Biochemist: The target is the UPF0346 protein FD40_GL000604 from Bacilli: MRQSFYQYLMTLRNPDSHTMIAEFANNAFNDQYFPKQMQDYEELSNYLELNGSYLPNMDVFDEAYRMYLDKMN

The starting binder is a nanobody, numbered sequentially along its chain: QVQLQESGGGLVMTGGSLRLSCAVSGRTDSIRILAWFRQAPGKEREFVSGMNLFVGITYSADSVKDRFTISRDKTKNTVYLQMNSLKPEDTAVYYCAARLYGGSGYKRSPDGYNYWGQGTQVTVSS

Structure prediction before any mutation:
């Protein structure tokens, strides 16, 4: 059963958490243009490099994406 | 400090193949991405192919993704670019580059990379 990156990221939301991953998830929830069906790393990375001002750096995305890959194993 | 040294360039016929090597040394534990760029005469340095060492994913420019493959030998701290079906427009100086953890700038832009090799010339004749 395949899950999109966005679907996985939404499972990491925690409004009471201040971790960088939880904050990414919360901000992505509020990003109405987030490509919710996209699974490809490079396409997501390109979107976030251009539109993800809410990330402190792209290392946070890389960590979340690594967790997504580990989940889909 | 990270040191990068390319090798394997040369003259090759259209349709031929080459494998470039980049030896990586120094403080390698902070490297997030290893990538190849190229620069043809009179043109800007452009992204060719990259490997995100943390995520474990490779990616390439659309113009080469069917023909070029990036790979790595961890035991030798060496990254490779296998170039197949070479065309005259692939003629350029090829550079190995490293982006560190915590880096800024776009992954496909030269300003996203902290360390560079000296380059190796690839010439594709018709």
């Amino acid at each position: 059963m395949r899950q999109s990156f966005y679907q996985y990221l939404m499972t990491l939301r925690n409004p009471d958490s201040h971790t960088m991953i939880a904050e990414f998830a919360n901000n992505a929830f509020n990003d109405q243009y987030f490509p919710k069906q996209m699974q490809d790393y490079e396409e997501l990375s390109n979107y976030l490099e251009l539109n993800g001002s809410y990330l402190p750096n792209m290392d946070v995305f890389d960590e979340a994406y690594r967790m997504y890959l580990d989940k889909m194993n | 400090q990270v040191q990068l040294q390319e090798s394997g360039g040369g003259l090759v016929m259209t349709g031929g193949s080459l494998r470039l090597s980049c030896a990586v040394s120094g403080r390698t534990d902070s490297i997030r991405i290893l990538a190849w760029f190229r620069q043809a005469p009179g043109k800007e340095r452009e992204f060719v192919s990259g490997m995100n060492l943390f995520v474990g994913i490779t990616y390439s420019a659309d113009s080469v993704k069917d023909r070029f493959t990036i790979s790595r030998d961890k035991t030798k701290n060496t990254v490779y670019l296998q170039m197949n079906s070479l065309k005259p427009e692939d003629t350029a100086v090829y550079y190995c580059a490293a982006r560190l953890y915590g880096g800024s700038g776009y992954k496909r832009s030269p300003d996203g990379y902290n360390y560079w090799g000296q380059g190796t010339q690839v010439t594709v004749s018709s």

How does it sit?

Structural biologist: All the structures and binding changes here are computed, not measured. The binder covers an acidic, mostly helical surface. In CDR1, Arg32 forms salt bridges with target Asp59 and Asp62. CDR2 gathers around target Tyr41 and Asp62, while CDR3 reaches target Glu42, Glu49 and Asp59.

Biochemist: Should I worry that I57W+Y106H+R108K might wreck binding?

Structural biologist: Yes, binding is predicted to worsen. Originally, Ile57 rests on target Tyr41, Tyr106 lies against target Glu49 and Leu50, and Arg108 pairs with target Glu42. The mutant cannot be placed reliably, and no single mutation can be blamed.

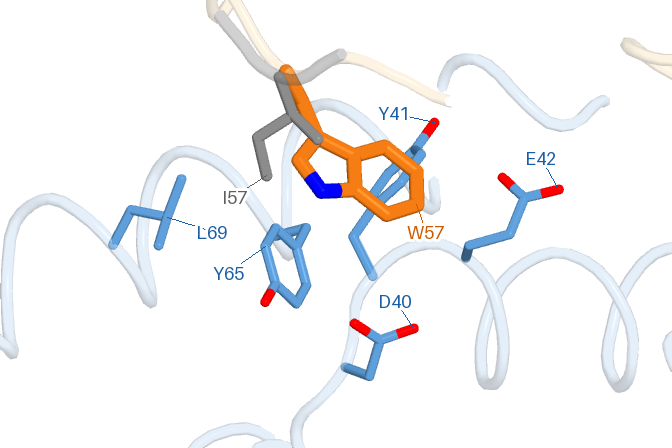
I57W is overlaid on the earlier pose near target Tyr41 and Tyr65, with the old side chain gray, the new one orange and target residues blue. Dashes in these pictures mark polar contacts in a single prediction; the discussion ignores those that don't recur across predictions.

Biochemist: What happens when the binder carries R32G+N52M?

Structural biologist: Predicted binding deteriorates sharply. Glycine cannot make Arg32's salt bridges, and methionine is ill suited to Asn52's hydrogen bonds with target Tyr41 and Asp62. Either loss could matter, though the new arrangement is uncertain.

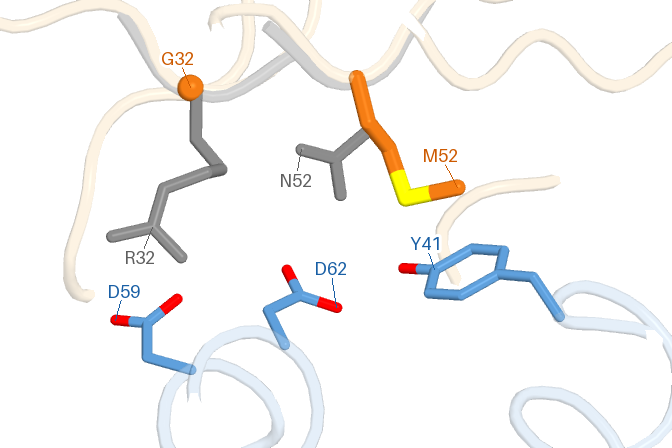
R32G+N52M is overlaid on the earlier pose beside target Tyr41, Asp59 and Asp62.

Biochemist: Rate R32H+Y106H: helps, hurts, or neutral?

Structural biologist: Hurts, by prediction. No dependable pose emerges, but histidine is shorter than arginine and mostly uncharged, so it probably serves target Asp59 and Asp62 poorly. Replacing binder Tyr106 may also contribute.

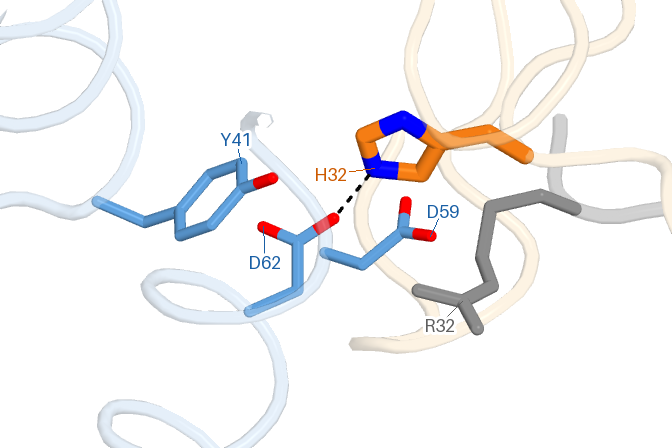
R32H is shown with target Tyr41, Asp59 and Asp62.

Biochemist: Is N52I alone cause for concern?

Structural biologist: Yes, in this design binding is expected to weaken. Isoleucine cannot hydrogen-bond to target Tyr41 and Asp62 as asparagine does, and the model is too uncertain to show what it offers instead.

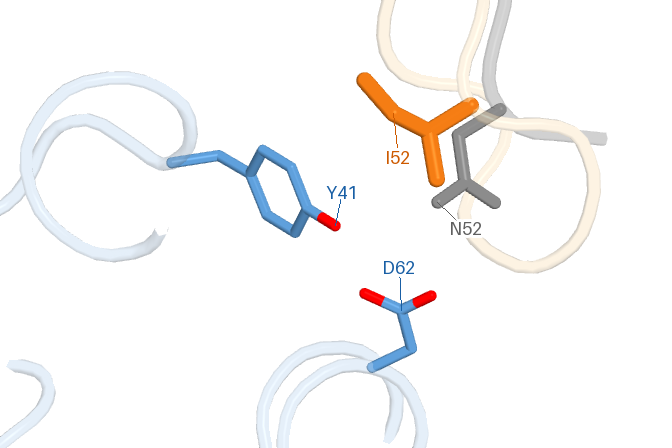
N52I is shown with target Tyr41 and Asp62.

Biochemist: What does F54L do to binding?

Structural biologist: Modelled binding declines here. Binder Phe54 lies across target Asp62, Glu63 and Arg66. Leucine is smaller, but without a trustworthy pose the cause stays open.

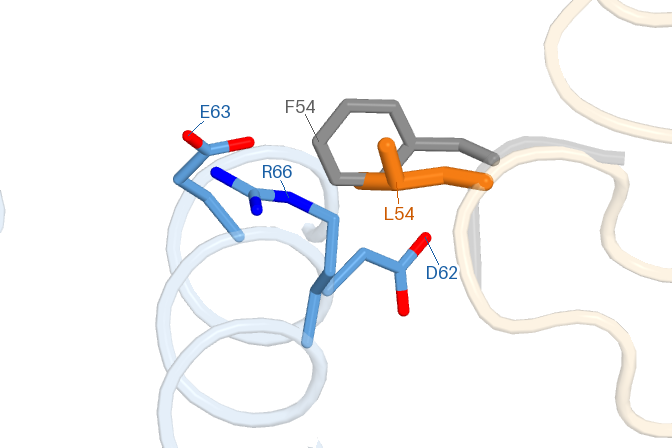
F54L is shown with target Asp62, Glu63 and Arg66.

Biochemist: How would you rate R32L+G56Y+G105H?

Structural biologist: It is predicted to hurt. The binder loses Arg32's charge and adds bulk at Gly56, which has no stable contact, and Gly105, which grazes target Glu49. The mutant's placement is unclear, and these effects cannot be separated.

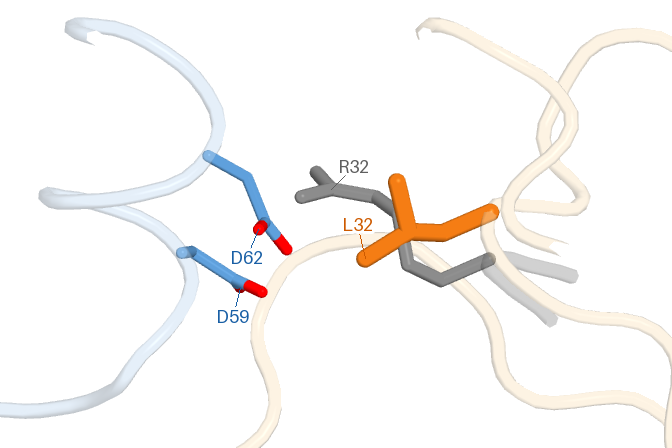
R32L is shown with target Asp59 and Asp62.

Biochemist: Should I be uneasy about G102L+K107V?

Structural biologist: Yes, computed binding is far worse, with no settled pose. Binder Gly102's backbone hydrogen-bonds to target Asp59, and leucine might crowd that approach. Valine also cannot reproduce Lys107's salt bridge to target Glu42 or its hydrogen bond to target Ser45.

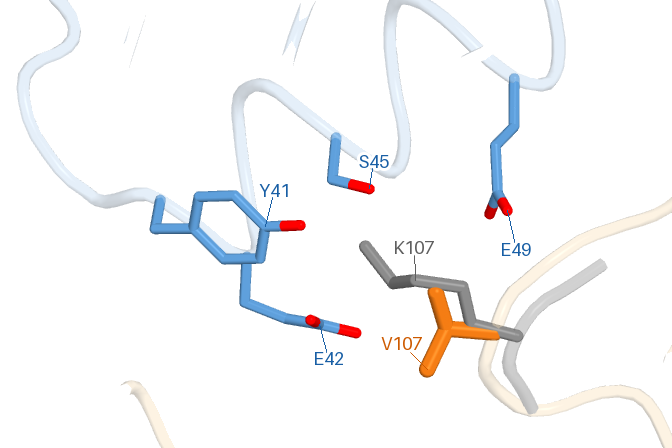
K107V is overlaid on the earlier pose near target Glu42, Ser45 and Glu49.

Biochemist: What happens with Y106K?

Structural biologist: Predicted binding improves greatly, and this mutant replaces the start as the running best. Lysine lies against target Glu49 and Leu50 just as tyrosine does, so the contacts alone don't explain the gain. Plausibly its hydrocarbon stem preserves the packing while its positive charge suits the acidic surroundings, although no salt bridge appears.

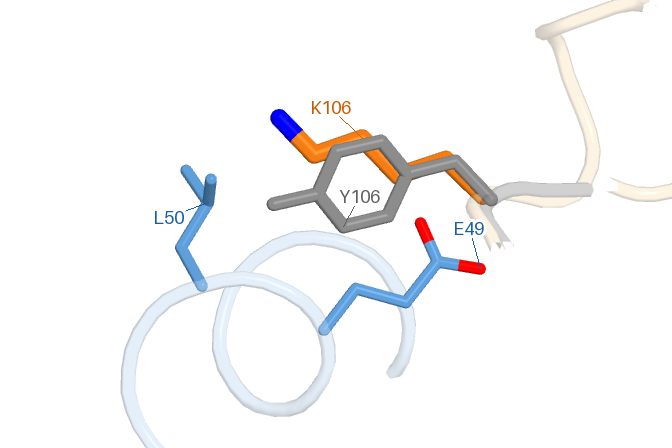
Y106K is shown with target Glu49 and Leu50.

Biochemist: Does adding N52I+Y101R+D111A help, hurt, or do neither?

Structural biologist: It is predicted to help, and all three mutations join the running best. Ile52 trades hydrogen bonds for packing on target Tyr41, Arg101 settles against target Asp59, which tyrosine only brushes by this stage, and binder position 111 still makes no steady contact.

Elsewhere, Arg32 leaves target Asp59 and hydrogen-bonds to target Tyr41, Gly103 gains a backbone bond with target Met58, and Val55 loses one with target Arg66. Since N52I alone is unfavorable in the starting design, its value may depend on its companions, or they may outweigh it.

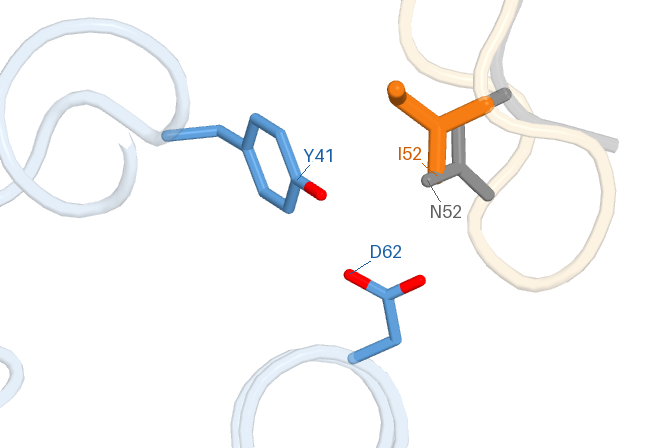
N52I is shown with target Tyr41 and Asp62.

Biochemist: Should I worry about F54L in this background?

Structural biologist: No, predicted binding stays about level, though the running best keeps Phe54. Leucine touches the same target residues, while binder Val55 shifts from target Asp62 toward Tyr65 and Leu69. That adjustment may compensate, which would explain why the same mutation fares differently here.

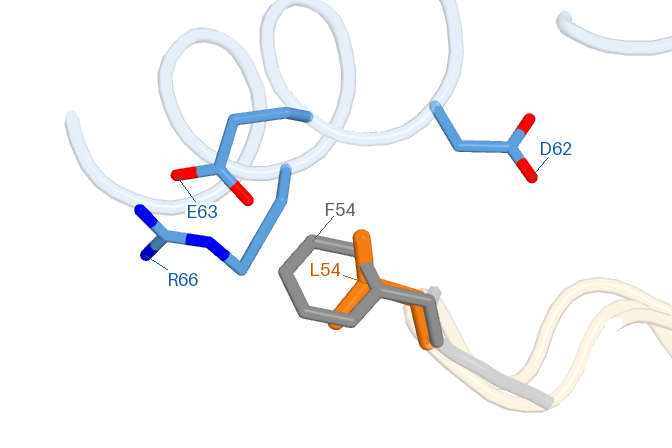
F54L is shown with target Asp62, Glu63 and Arg66.

Biochemist: What becomes of binding with I52H?

Structural biologist: It is expected to fall steeply, even though histidine still touches target Tyr41 and restores hydrogen bonds to it and Asp62. Binder Arg32 abandons target Tyr41, Met58 and Asp62 for salt bridges with Asp59 and Glu63. I infer that displacing it costs more than the new bonds return.

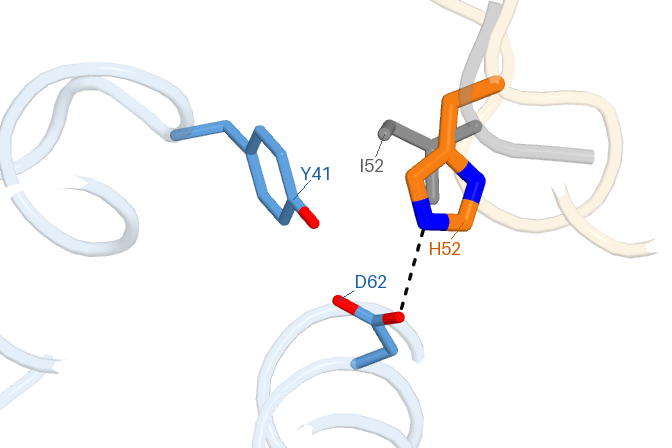
I52H is shown with target Tyr41 and Asp62.

Biochemist: Rate I52R+S104R+G105R.

Structural biologist: It hurts badly in the prediction. Arginines replace Ile52, which rests on target Tyr41, and two small binder residues that skim the target near Glu49. No reliable pose results. Crowding is a possible cause, and positive charge alone seems insufficient even on this acidic surface.

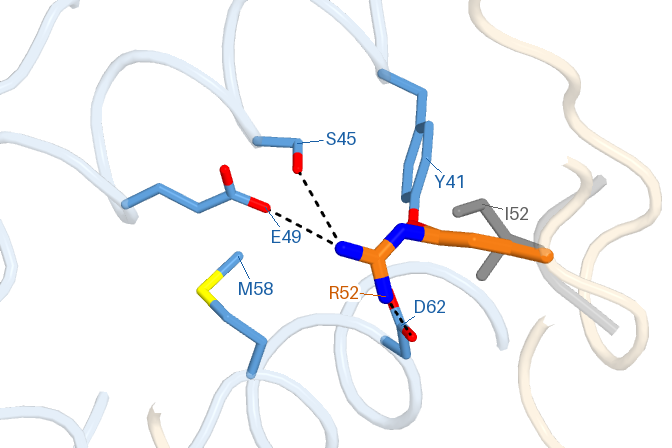
I52R is shown with target Tyr41, Met58 and Asp62.

Biochemist: Might Y59K spoil binding?

Structural biologist: Yes, a large loss is predicted. Binder Tyr59 leans on target Glu42, so lysine looks like a natural partner, yet the mutant has no convincing placement. The ring may supply packing or loop support that a flexible chain cannot.

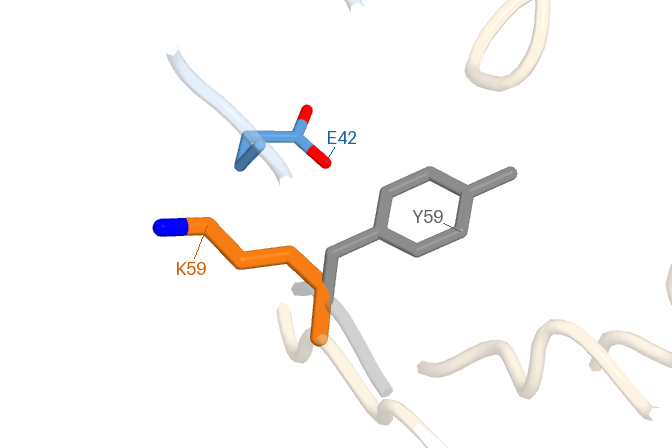
Y59K is shown with target Glu42.

Biochemist: What happens when the binder carries K107Y?

Structural biologist: Modelled binding deteriorates severely. In the running best, Lys107 packs against target Glu42 and Glu49, hydrogen-bonds to target Ser45 and Asn46, and holds Glu49 through both a salt bridge and a backbone bond. Tyrosine's position is uncertain, but a neutral ring probably cannot sustain that network.

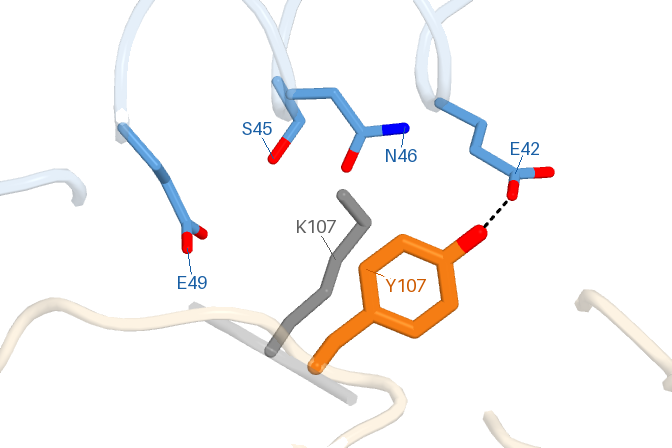
K107Y is shown with target Glu42, Ser45, Asn46 and Glu49.

Biochemist: Is S104G+K107R helpful, harmful, or neutral?

Structural biologist: Very harmful, by prediction, and the pose is unresolved. Arginine keeps the charge, but its broad tip may not fit where lysine's does. Glycine could also loosen the loop where Ser104 skims target Glu49 and Pro56 through Met58, so the blame is unassigned.

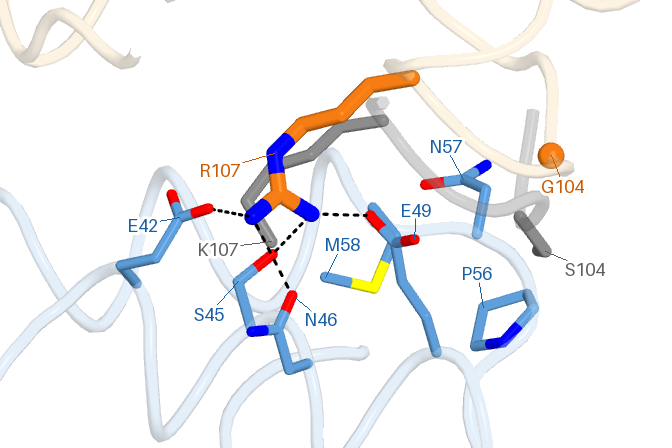
S104G+K107R is shown with target Glu42, Ser45, Asn46, Glu49 and Met58.

Biochemist: Should Y59R+R108K worry me?

Structural biologist: Yes, binding is expected to be much weaker. Both original residues meet target Glu42, Tyr59 by packing and Arg108 by a salt bridge. The new contacts are unclear. Losing the ring could suffice, as Y59K suggests, but lysine's shorter reach at 108 may matter too.

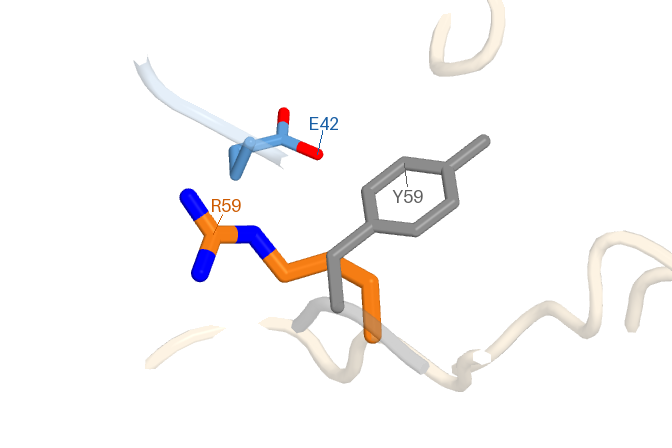
Y59R is shown with target Glu42.

Biochemist: How does binding respond to R99L+S109D?

Structural biologist: It is predicted to improve, making this mutant the running best. Neither position touches the target steadily, before or after. Binder Lys106 picks up packing on target Glu49 as Lys107 gives it up, and Gly103's backbone bond to target Met58 disappears. Those shifts don't explain the gain, which may come indirectly through CDR3's shape.

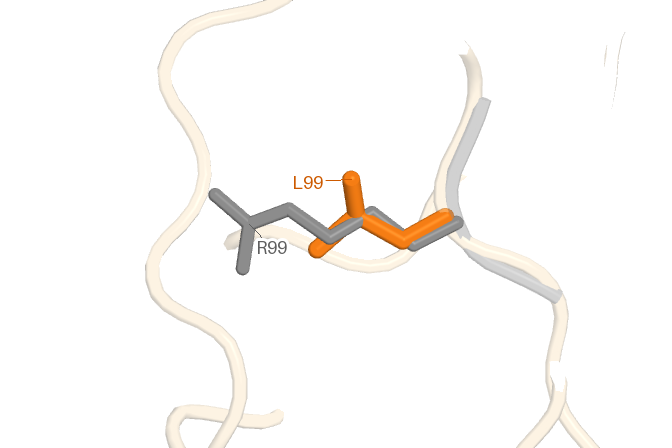
R99L is shown with no target residue close enough to draw.

Biochemist: What is your rating of I52L+V55F+R101T?

Structural biologist: It hurts computed binding. Leu52 still meets target Tyr41, and Phe55 adds target Tyr65 and Leu69 to valine's contacts. But Phe54 loses target Asp62 and Glu63, Ile57 loses target Tyr65, and Thr101 scarcely reaches target Asp59. The larger ring may gain ground at its neighbors' expense, though its effect isn't isolated.

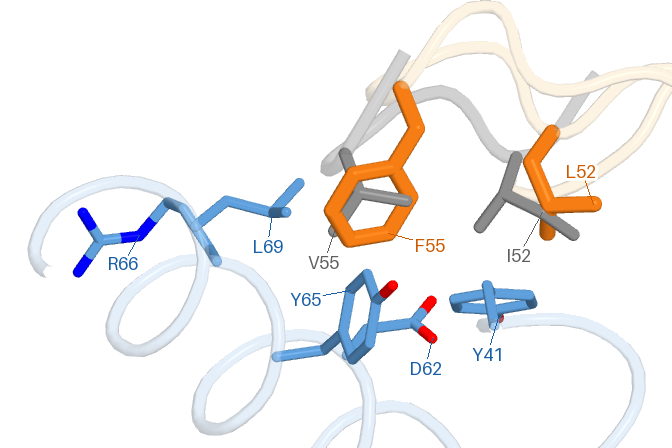
I52L+V55F is shown with target Tyr41, Asp62, Tyr65, Arg66 and Leu69.

Biochemist: Need I worry about R32K+R101K?

Structural biologist: Yes, predicted binding drops heavily despite the unchanged charge. Lys32 forms salt bridges with target Asp59 and Asp62, but lacks arginine's hydrogen bond to target Tyr41 and its packing on Met58. Lys101 only grazes target Asp59. Arginine's reach and flat, hydrogen-bonding tip seem to matter at one or both positions.

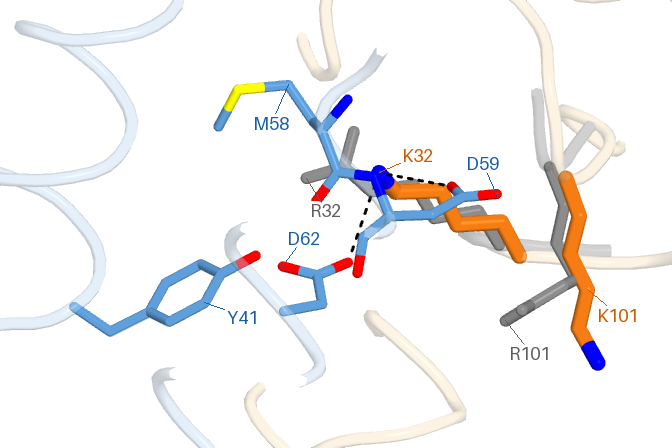
R32K+R101K is shown with target Tyr41, Met58, Asp59 and Asp62.

Biochemist: Which design comes out best overall?

Structural biologist: The one carrying N52I+R99L+Y101R+Y106K+S109D+D111A, with a confidently modelled interface and far better predicted binding than the start: QVQLQESGGGLVMTGGSLRLSCAVSGRTDSIRILAWFRQAPGKEREFVSGMILFVGITYSADSVKDRFTISRDKTKNTVYLQMNSLKPEDTAVYYCAALLRGGSGKKRDPAGYNYWGQGTQVTVSS

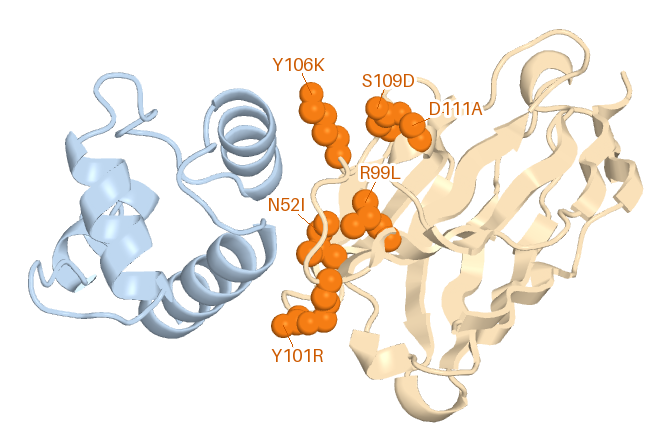
The final complex has the target in pale blue, the binder in pale orange and side chains that differ from the start as orange spheres.

Biochemist: So what does this target want from a binder?

Structural biologist: The predictions favor precisely placed positive side chains: Arg32 at target Tyr41, Met58 and Asp62, Arg101 at target Asp59, Lys107 among target Glu42, Ser45, Asn46 and Glu49, and Arg108 at target Glu42. Lys106 beside target Glu49 is the only gain traced to a single mutation.

They also favor a hydrophobic CDR2, with Ile52, Val55 and Ile57 around target Tyr41 and Phe54 across target Asp62, Glu63 and Arg66, where leucine is tolerated in only one of two backgrounds. Binder Tyr59 appears worth keeping even without a steady contact in the final model, as does Gly102 with its backbone bond to target Asp59.

They disfavor histidine at binder position 52, lysine at 59 and tyrosine at 107. With less certainty, since those mutations come in groups, they also disfavor replacing Arg32, enlarging the small loop residues, and treating lysine and arginine as interchangeable.